# Substitutions in a minibinder against Chloroflexus MarR

An arginine near the start of a helix puts a positive charge among the threonines and methionines of this site. The target is the regulatory protein MarR from Chloroflexus, and the binder is an 83-residue helical minibinder.

Target sequence: MYHELDPPYTAEQVAKLFNLVHSELMGQSMETLLQFLQRSNLSMPRLVSLMYIQRQRATTISSLSEHLNLTLGTTSQMIEQLVQDGLVERSEAPHDRRQKLVSLTATGEAIVAEARQIRLHEASRHLSRLPPALLAQLGQALHAACREWNLVTTT

Starting binder: SKKIKKLVKAFRLLTEAKRAAANGENPERAKELFDKAFELLKEIVEEMNDEGPSEEARAHFRSLILHFGGMGDDDIIEIVKKI

Predicted starting complex, target first:
Amino acid sequence: MYHELDPPYTAEQVAKLFNLVHSELMGQSMETLLQFLQRSNLSMPRLVSLMYIQRQRATTISSLSEHLNLTLGTTSQMIEQLVQDGLVERSEAPHDRRQKLVSLTATGEAIVAEARQIRLHEASRHLSRLPPALLAQLGQALHAACREWNLVTTT
Amino acid sequence: SKKIKKLVKAFRLLTEAKRAAANGENPERAKELFDKAFELLKEIVEEMNDEGPSEEARAHFRSLILHFGGMGDDDIIEIVKKI
């Protein structure tokens, strides 16, 4: 009889465990993120806008409006403020001057980098409290999943 | 601000509730903590809606609640729908 035993974890069990661990790590960064938003004069939609613009290199107000699920009016107003704050700049598409693009300034890039560092720093600090052998096992499993799904990883 | 302080308190209660539920030792404690957290979130929604907030302000709180409360949690989703 080789129909063994349930696997140690089903996909549903792993998803629930992932949600618990993720929530624990996110909770560690909450107050730091809120303080960052306040001192940077950013709302969450504005921060998400900067991250989206960075990922796209440049984008349109229409694309951003869709991504945020906000009206064009609200999205345009937010972008105007980000331009005034020196985080975003407007340009024209190289082959269509009527297509207005928005992209990050150097200051905008720095803001996004700081936001990402807050998350990584708080998560790293909390993860470093795990026993080293457990952390290594977790890292190996996560790395294998990233390779399976062709996700970009950093060493 | 007063709503942000309530939000922080609600998320700390949710974190503690999830830990209590994961232990399985005291389901009544976990429920109590969830109920307290959701009561605070509902208060934030009521206070916000009474103010007639901008679309951006609504999106700000929806995003915070989803991000820190749990994007796949049905109770969190129901709260966000009211914003």

All structures and effects here come from computed models, not measurements. Each step substitutes binder residues in the current lead, initially the starting binder.

## Step 1: glutamate 55 to aspartate, glutamate 56 to isoleucine, serine 63 to aspartate

Q: In binder helix 3, Glu55 hydrogen-bonds to target Thr71 and Thr74, Glu56 engages target Ser43 and Arg46, and Ser63 touches target Met44. Do these substitutions disrupt predicted association?

A: Yes, severely. Asp63 still touches Met44, but the shorter Asp55 reaches only Thr74, and Ile56 trades a hydrogen bond and salt bridge for packing on target Thr74 and Met78. The lost polar contacts probably contribute.

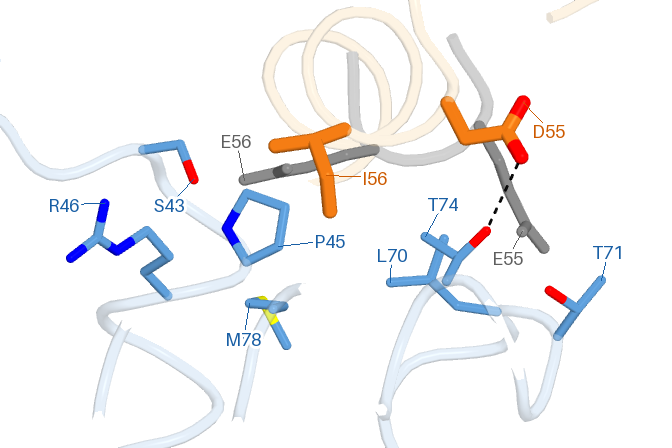
Glutamate 56 to isoleucine and glutamate 55 to aspartate near target Arg46, Thr71 and Thr74, with old side chains gray, new ones orange and target residues blue. Dashes in these pictures mark polar contacts in a single prediction; the text counts only contacts that most of the models share.

## Step 2: valine 8 to leucine, glutamate 55 to glutamine

Q: Val8, in helix 1, rests against target Met30 and Glu31, while Glu55 bonds to the target threonines. What is the predicted effect on binding?

A: Negative. Leu8 adds target Leu34, but Gln55 merely touches Thr74. The missing hydrogen bonds may outweigh the extra packing.

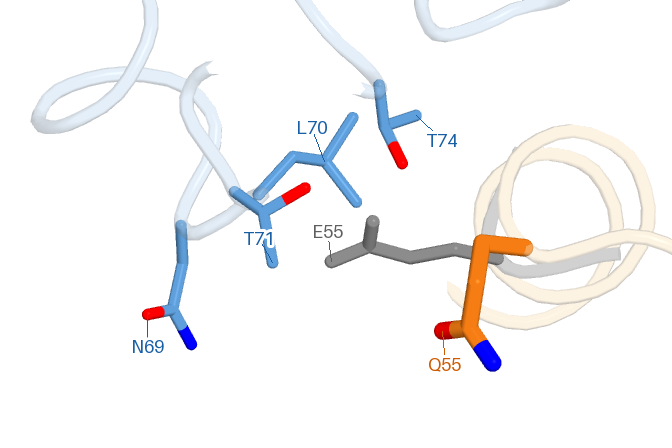
Glutamate 55 to glutamine near target Thr71 and Thr74.

## Step 3: arginine 12 to lysine, phenylalanine 68 to tyrosine

Q: Arg12 forms a salt bridge with target Glu31, and Phe68 lies against target Met26, Met30 and Leu33. Good idea or bad idea for binding?

A: Neither, really. Predicted binding holds steady, and the lead stays. Both new residues keep those partners, plausibly because charge and aromatic ring are preserved.

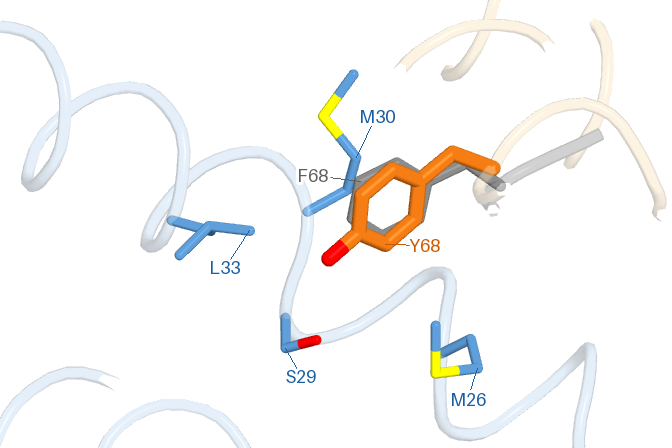
Phenylalanine 68 to tyrosine near target Met26, Met30 and Leu33.

## Step 4: lysine 18 to alanine, phenylalanine 68 to tyrosine

Q: Lys18, in helix 1, grazes target Leu20 and Ser23, and Phe68 meets the target's Met30 patch. Is modelled association disrupted?

A: Yes, heavily, and no reliable complex emerges. Tyr68 is tolerated in step 3, so suspicion falls on Ala18, although Lys18's faint contacts do not explain the loss.

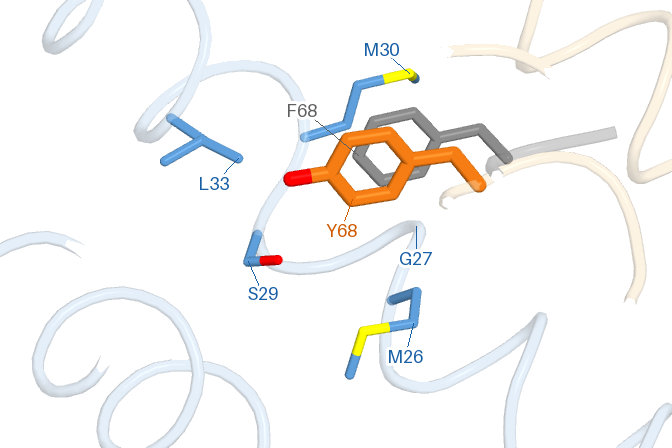
Phenylalanine 68 to tyrosine near target Met26, Gly27 and Met30.

## Step 5: glutamate 56 to valine, phenylalanine 68 to tyrosine

Q: Glu56 pairs with target Arg46, and Phe68 contacts target Met26, Met30 and Leu33. What is the computed effect on binding?

A: Strongly negative, with the binder's placement uncertain. Valine cannot form a salt bridge, making it the likelier cause.

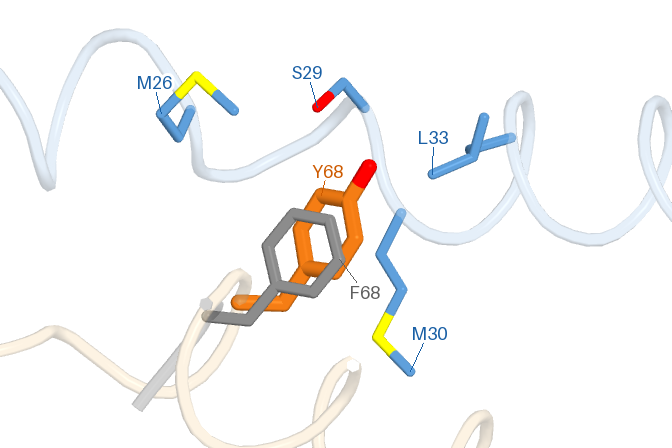
Phenylalanine 68 to tyrosine near target Ser29, Met30 and Leu33.

## Step 6: phenylalanine 11 to methionine, leucine 64 to phenylalanine, phenylalanine 68 to leucine

Q: Phe11 and Phe68 flank target Met30, while Leu64 touches target Leu34 and Met44. Good idea or bad?

A: Bad idea; predicted binding plunges, leaving no trustworthy arrangement. All three stay hydrophobic, so shape may be the problem.

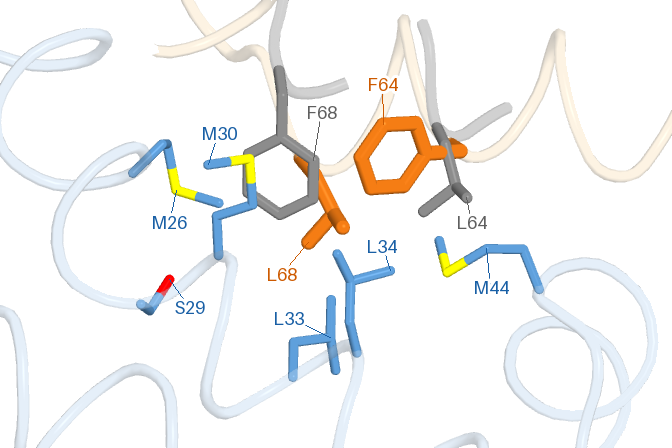
Phenylalanine 68 to leucine and leucine 64 to phenylalanine, overlaid on the earlier design's pose near target Met30, Leu34 and Met44.

## Step 7: phenylalanine 11 to tyrosine, glutamate 55 to glycine

Q: Phe11 touches target Met30, and Glu55 bonds to target Thr71 and Thr74. Does this pair disrupt predicted association?

A: Yes, greatly, and the model cannot settle on a complex. Glycine removes the bonding side chain and may loosen the helix, though Tyr11 could also contribute.

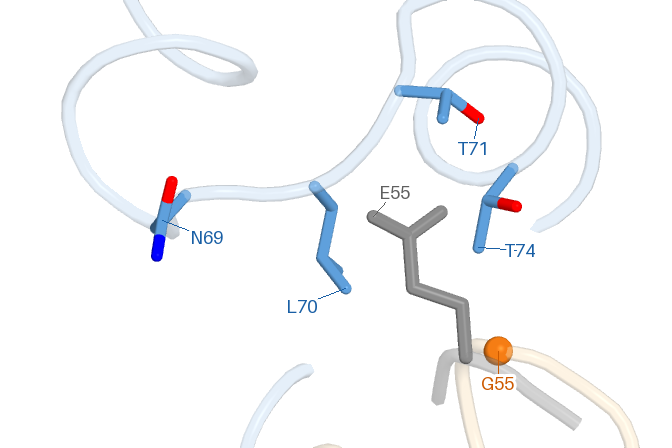
Glutamate 55 to glycine near target Leu70, Thr71 and Thr74.

## Step 8: glutamate 56 to valine, histidine 60 to tyrosine, phenylalanine 68 to methionine

Q: Glu56 pairs with target Arg46, His60 hydrogen-bonds to target Met44's backbone, and Phe68 meets target Met30. What is the predicted effect?

A: Strongly negative, with no dependable pose. Polar and hydrophobic contacts change together, so the cause is unresolved.

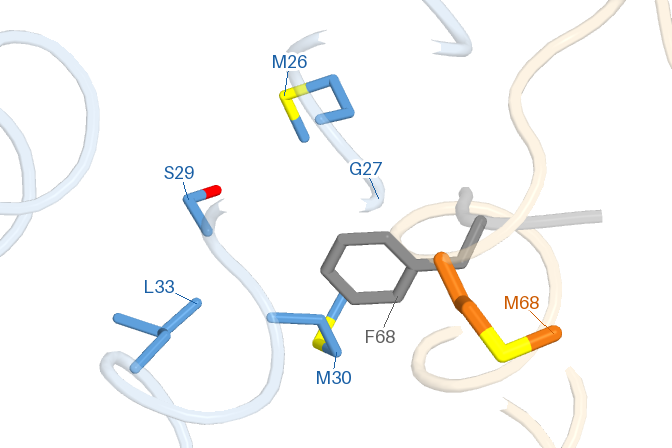
Phenylalanine 68 to methionine near target Met26, Met30 and Leu33.

## Step 9: phenylalanine 11 to isoleucine, serine 63 to isoleucine

Q: Phe11 touches target Met30, and Ser63 touches target Met44. Good idea or bad?

A: Good idea; predicted affinity rises, and this becomes the current lead. Ile11 keeps Met30, which binder Leu7 now also reaches. Ile63 spans target Met44, Pro45 and Val48, a nonpolar surface that probably suits it better than the small, polar serine. Neither substitution is tested alone.

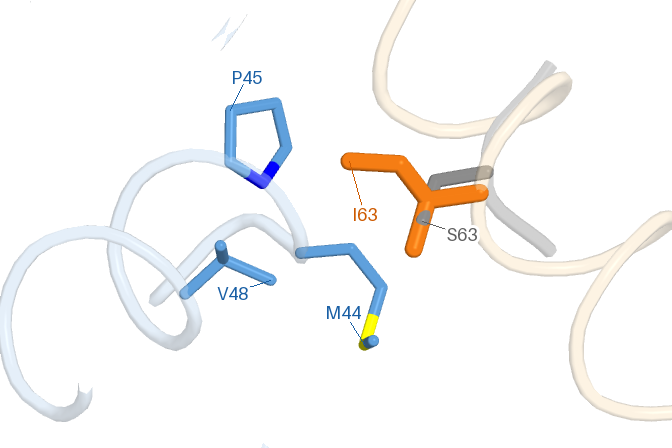
Serine 63 to isoleucine near target Met44, Pro45 and Val48.

## Step 10: glutamate 56 to glutamine, leucine 64 to isoleucine

Q: Glu56 engages target Ser43 and Arg46, while Leu64 lies against target Leu34 and Met44. Is modelled association disrupted?

A: Yes, sharply. Ile64 keeps both partners, but Gln56 loses its two and rests on target Thr74 and Met78. Since glutamine is glutamate's size, the missing charge is a likely cause.

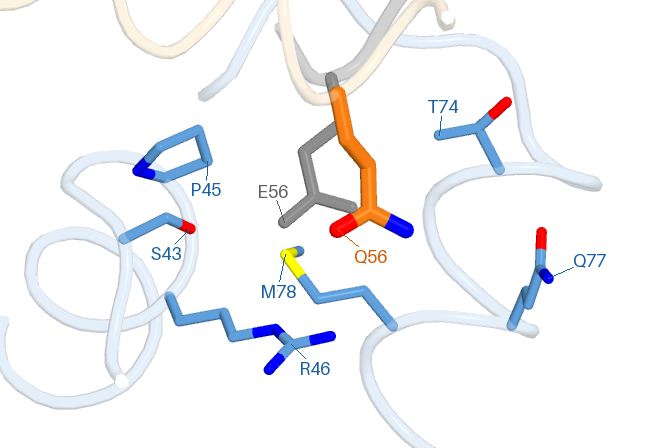
Glutamate 56 to glutamine near target Ser43, Arg46 and Met78.

## Step 11: glutamate 55 to isoleucine, isoleucine 63 to phenylalanine

Q: Glu55 bonds to the target threonines, and Ile63 covers target Met44, Pro45 and Val48. What is the computed effect?

A: Strongly negative. Phe63 keeps those contacts and adds target Leu68, but Ile55 only touches Thr74. Extra packing apparently cannot replace the hydrogen bonds.

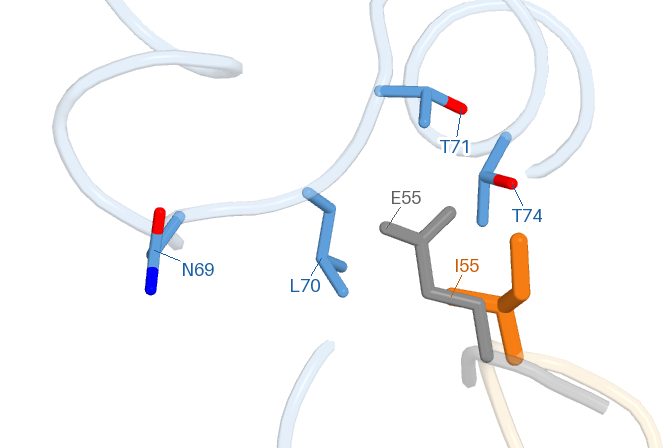
Glutamate 55 to isoleucine near target Thr71 and Thr74.

## Step 12: glutamate 56 to valine, phenylalanine 68 to leucine

Q: Glu56 pairs with target Arg46, and Phe68 spans target Met26, Ser29, Met30 and Leu33. Good idea or bad?

A: Bad idea; predicted binding collapses, with no convincing complex. Losing the charge, the ring or both could be responsible.

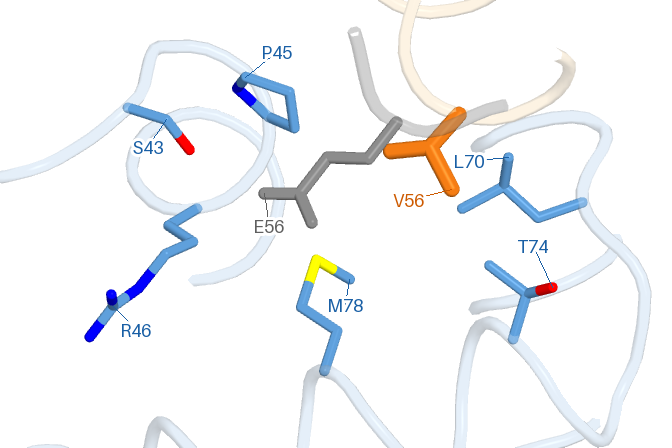
Glutamate 56 to valine near target Ser43, Arg46 and Met78.

## Step 13: glutamate 56 to aspartate, glycine 69 to arginine

Q: Glu56 engages target Ser43 and Arg46, whereas Gly69, in helix 3, has no regular target partner. Is predicted association disrupted?

A: Yes, severely, and placement is uncertain. Aspartate keeps the charge but may lack the reach, or bulky Arg69 may disturb the binder.

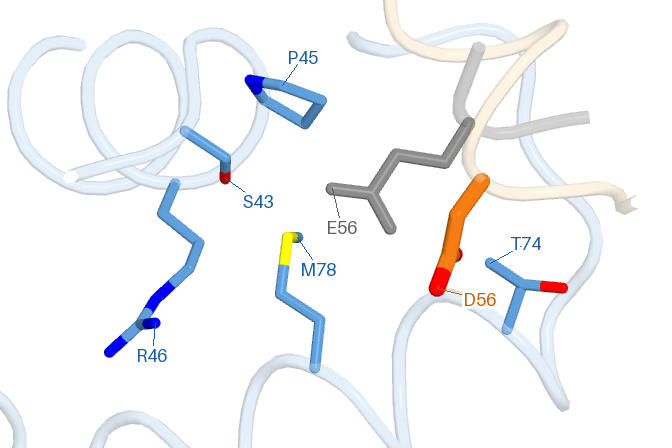
Glutamate 56 to aspartate near target Ser43 and Arg46.

## Step 14: lysine 18 to threonine, glutamate 55 to leucine

Q: Lys18 brushes target Ser23, and Glu55 bonds to target Thr71 and Thr74. What is the modelled effect?

A: Strongly negative, without a reliable pose. Leucine's side chain cannot hydrogen-bond, but step 4 suggests that replacing Lys18 may matter too.

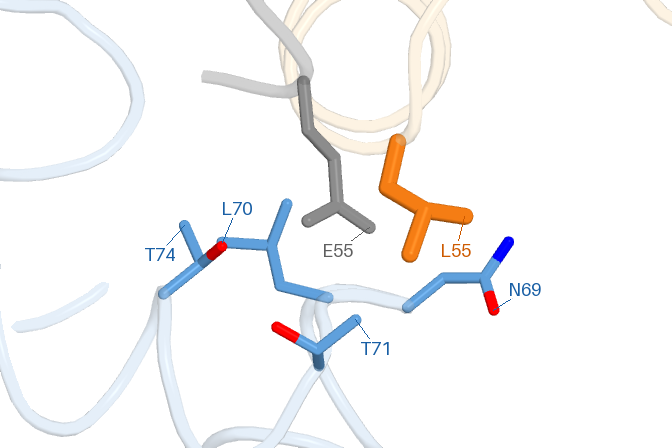
Glutamate 55 to leucine near target Leu70, Thr71 and Thr74.

## Step 15: glutamate 55 to glutamine, glutamate 56 to methionine, phenylalanine 68 to threonine

Q: The glutamates engage target Thr71, Thr74, Ser43 and Arg46, while Phe68 covers the target's Met30 patch. Good idea or bad?

A: Bad idea; predicted binding drops steeply. This time Gln55 keeps the hydrogen bonds. Met56, however, loses Ser43 and Arg46, and the smaller Thr68 loses target Ser29 and Leu33, which may explain the fall.

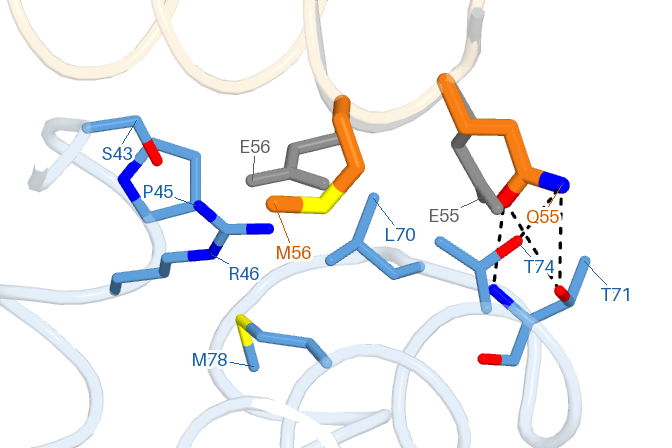
Glutamate 55 to glutamine and glutamate 56 to methionine near target Arg46, Thr71 and Thr74.

## Step 16: arginine 12 to lysine, glutamate 46 to lysine, phenylalanine 68 to tyrosine

Q: Arg12 pairs with target Glu31, Phe68 covers the target's Met30 patch, and binder Glu46, in helix 2, makes no lasting target contact. Is predicted association disrupted?

A: No, it is promoted, and all three substitutions enter the current lead. Lys12 and Tyr68 keep the same partners and Lys46 gains none, so contacts do not explain the improvement. The neutral step 3 lacks Lys46 but also Ile11 and Ile63, leaving the credit open.

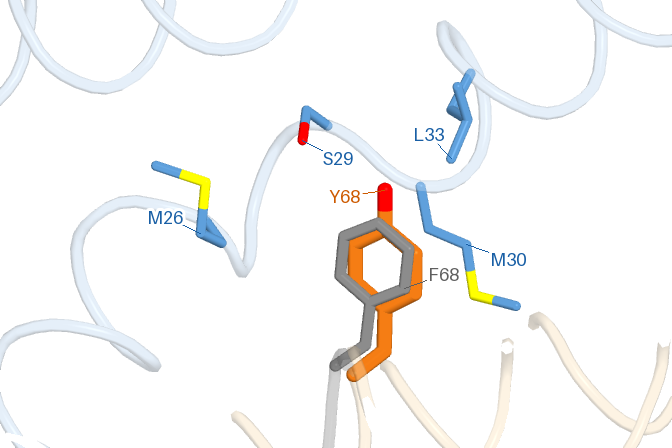
Phenylalanine 68 to tyrosine near target Met26, Ser29, Met30 and Leu33.

## Step 17: lysine 18 to isoleucine, valine 45 to alanine, histidine 67 to alanine

Q: Lys18 grazes target Ser23, His67 grazes target His22, Met26 and Arg119, and Val45, in helix 2, has no consistent target partner. What is the computed effect?

A: Strongly negative. These positions lose only faint contacts, but binder Leu7 and Leu64 slip off target Met30. An indirect shift in packing is possible.

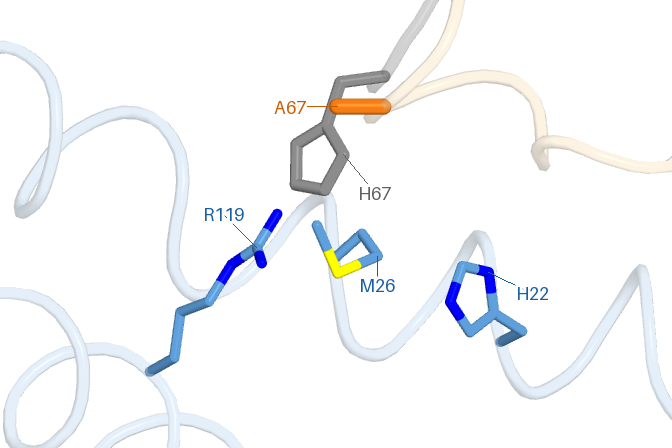
Histidine 67 to alanine near target His22, Met26 and Arg119.

## Step 18: arginine 19 to valine, glutamate 55 to alanine, glutamate 56 to serine

Q: Arg19 and Glu56 form salt bridges with target Glu24 and Arg46 respectively, and Glu55 bonds to the target threonines. Good idea or bad?

A: Bad idea; predicted binding falls sharply. The short, uncharged replacements only skim the target, and losing those polar links together probably accounts for it.

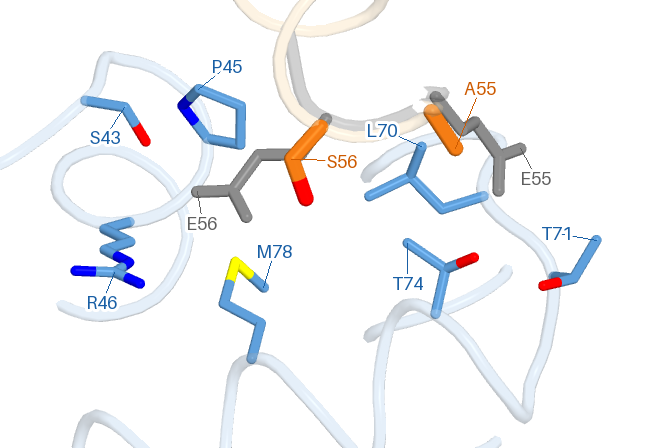
Glutamate 55 to alanine and glutamate 56 to serine near target Arg46, Thr71 and Thr74.

## Step 19: isoleucine 4 to glutamate, alanine 20 to isoleucine

Q: In helix 1, Ile4 touches target Leu34, while Ala20 has no stable target contact. Is modelled association disrupted?

A: No, it is essentially unaffected, and the lead stays. Glu4 still touches Leu34, perhaps through its nonpolar stem, and Ile20 finds no partner.

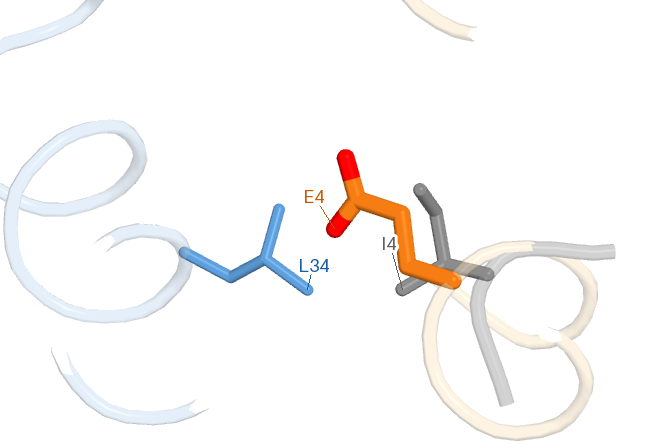
Isoleucine 4 to glutamate near target Leu34.

## What this target wants from a binder

The best design comes from step 16. It carries Ile11, Lys12, Lys46, Ile63 and Tyr68, and has a confidently modelled interface and better predicted binding than the start.

Final binder: SKKIKKLVKAIKLLTEAKRAAANGENPERAKELFDKAFELLKEIVKEMNDEGPSEEARAHFRILILHYGGMGDDDIIEIVKKI

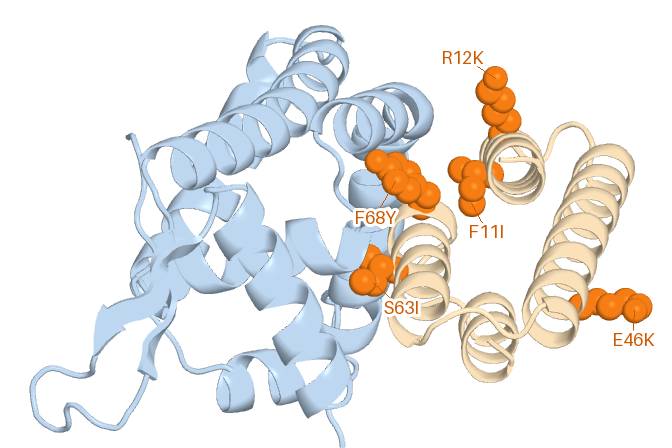
The whole final complex, with the target pale blue, the binder pale orange and side chains that differ from the start as orange spheres.

The predictions favor glutamates at binder positions 55 and 56. Glu55 hydrogen-bonds to target Thr71 and Thr74, while Glu56 reaches target Ser43 and Arg46. Every variant replacing either fares worse, although always alongside other substitutions. Nearby, binder His60 bonds to target Met44's backbone.

They also favor well-fitted hydrophobic side chains: binder Ile63 against target Met44, Pro45 and Val48, binder Leu7, Ile11 and Leu64 around target Met30, and an aromatic ring at 68 across target Met26, Met30 and Leu33. Positive residues at binder positions 12 and 19 complement target Glu31 and Glu24, while position 4 appears tolerant.

The models argue against shortening or neutralizing the glutamates and against removing the ring at 68. Replacing binder Lys18 also looks risky: every variant that does so is predicted to bind far worse, for reasons its slight contacts leave unexplained.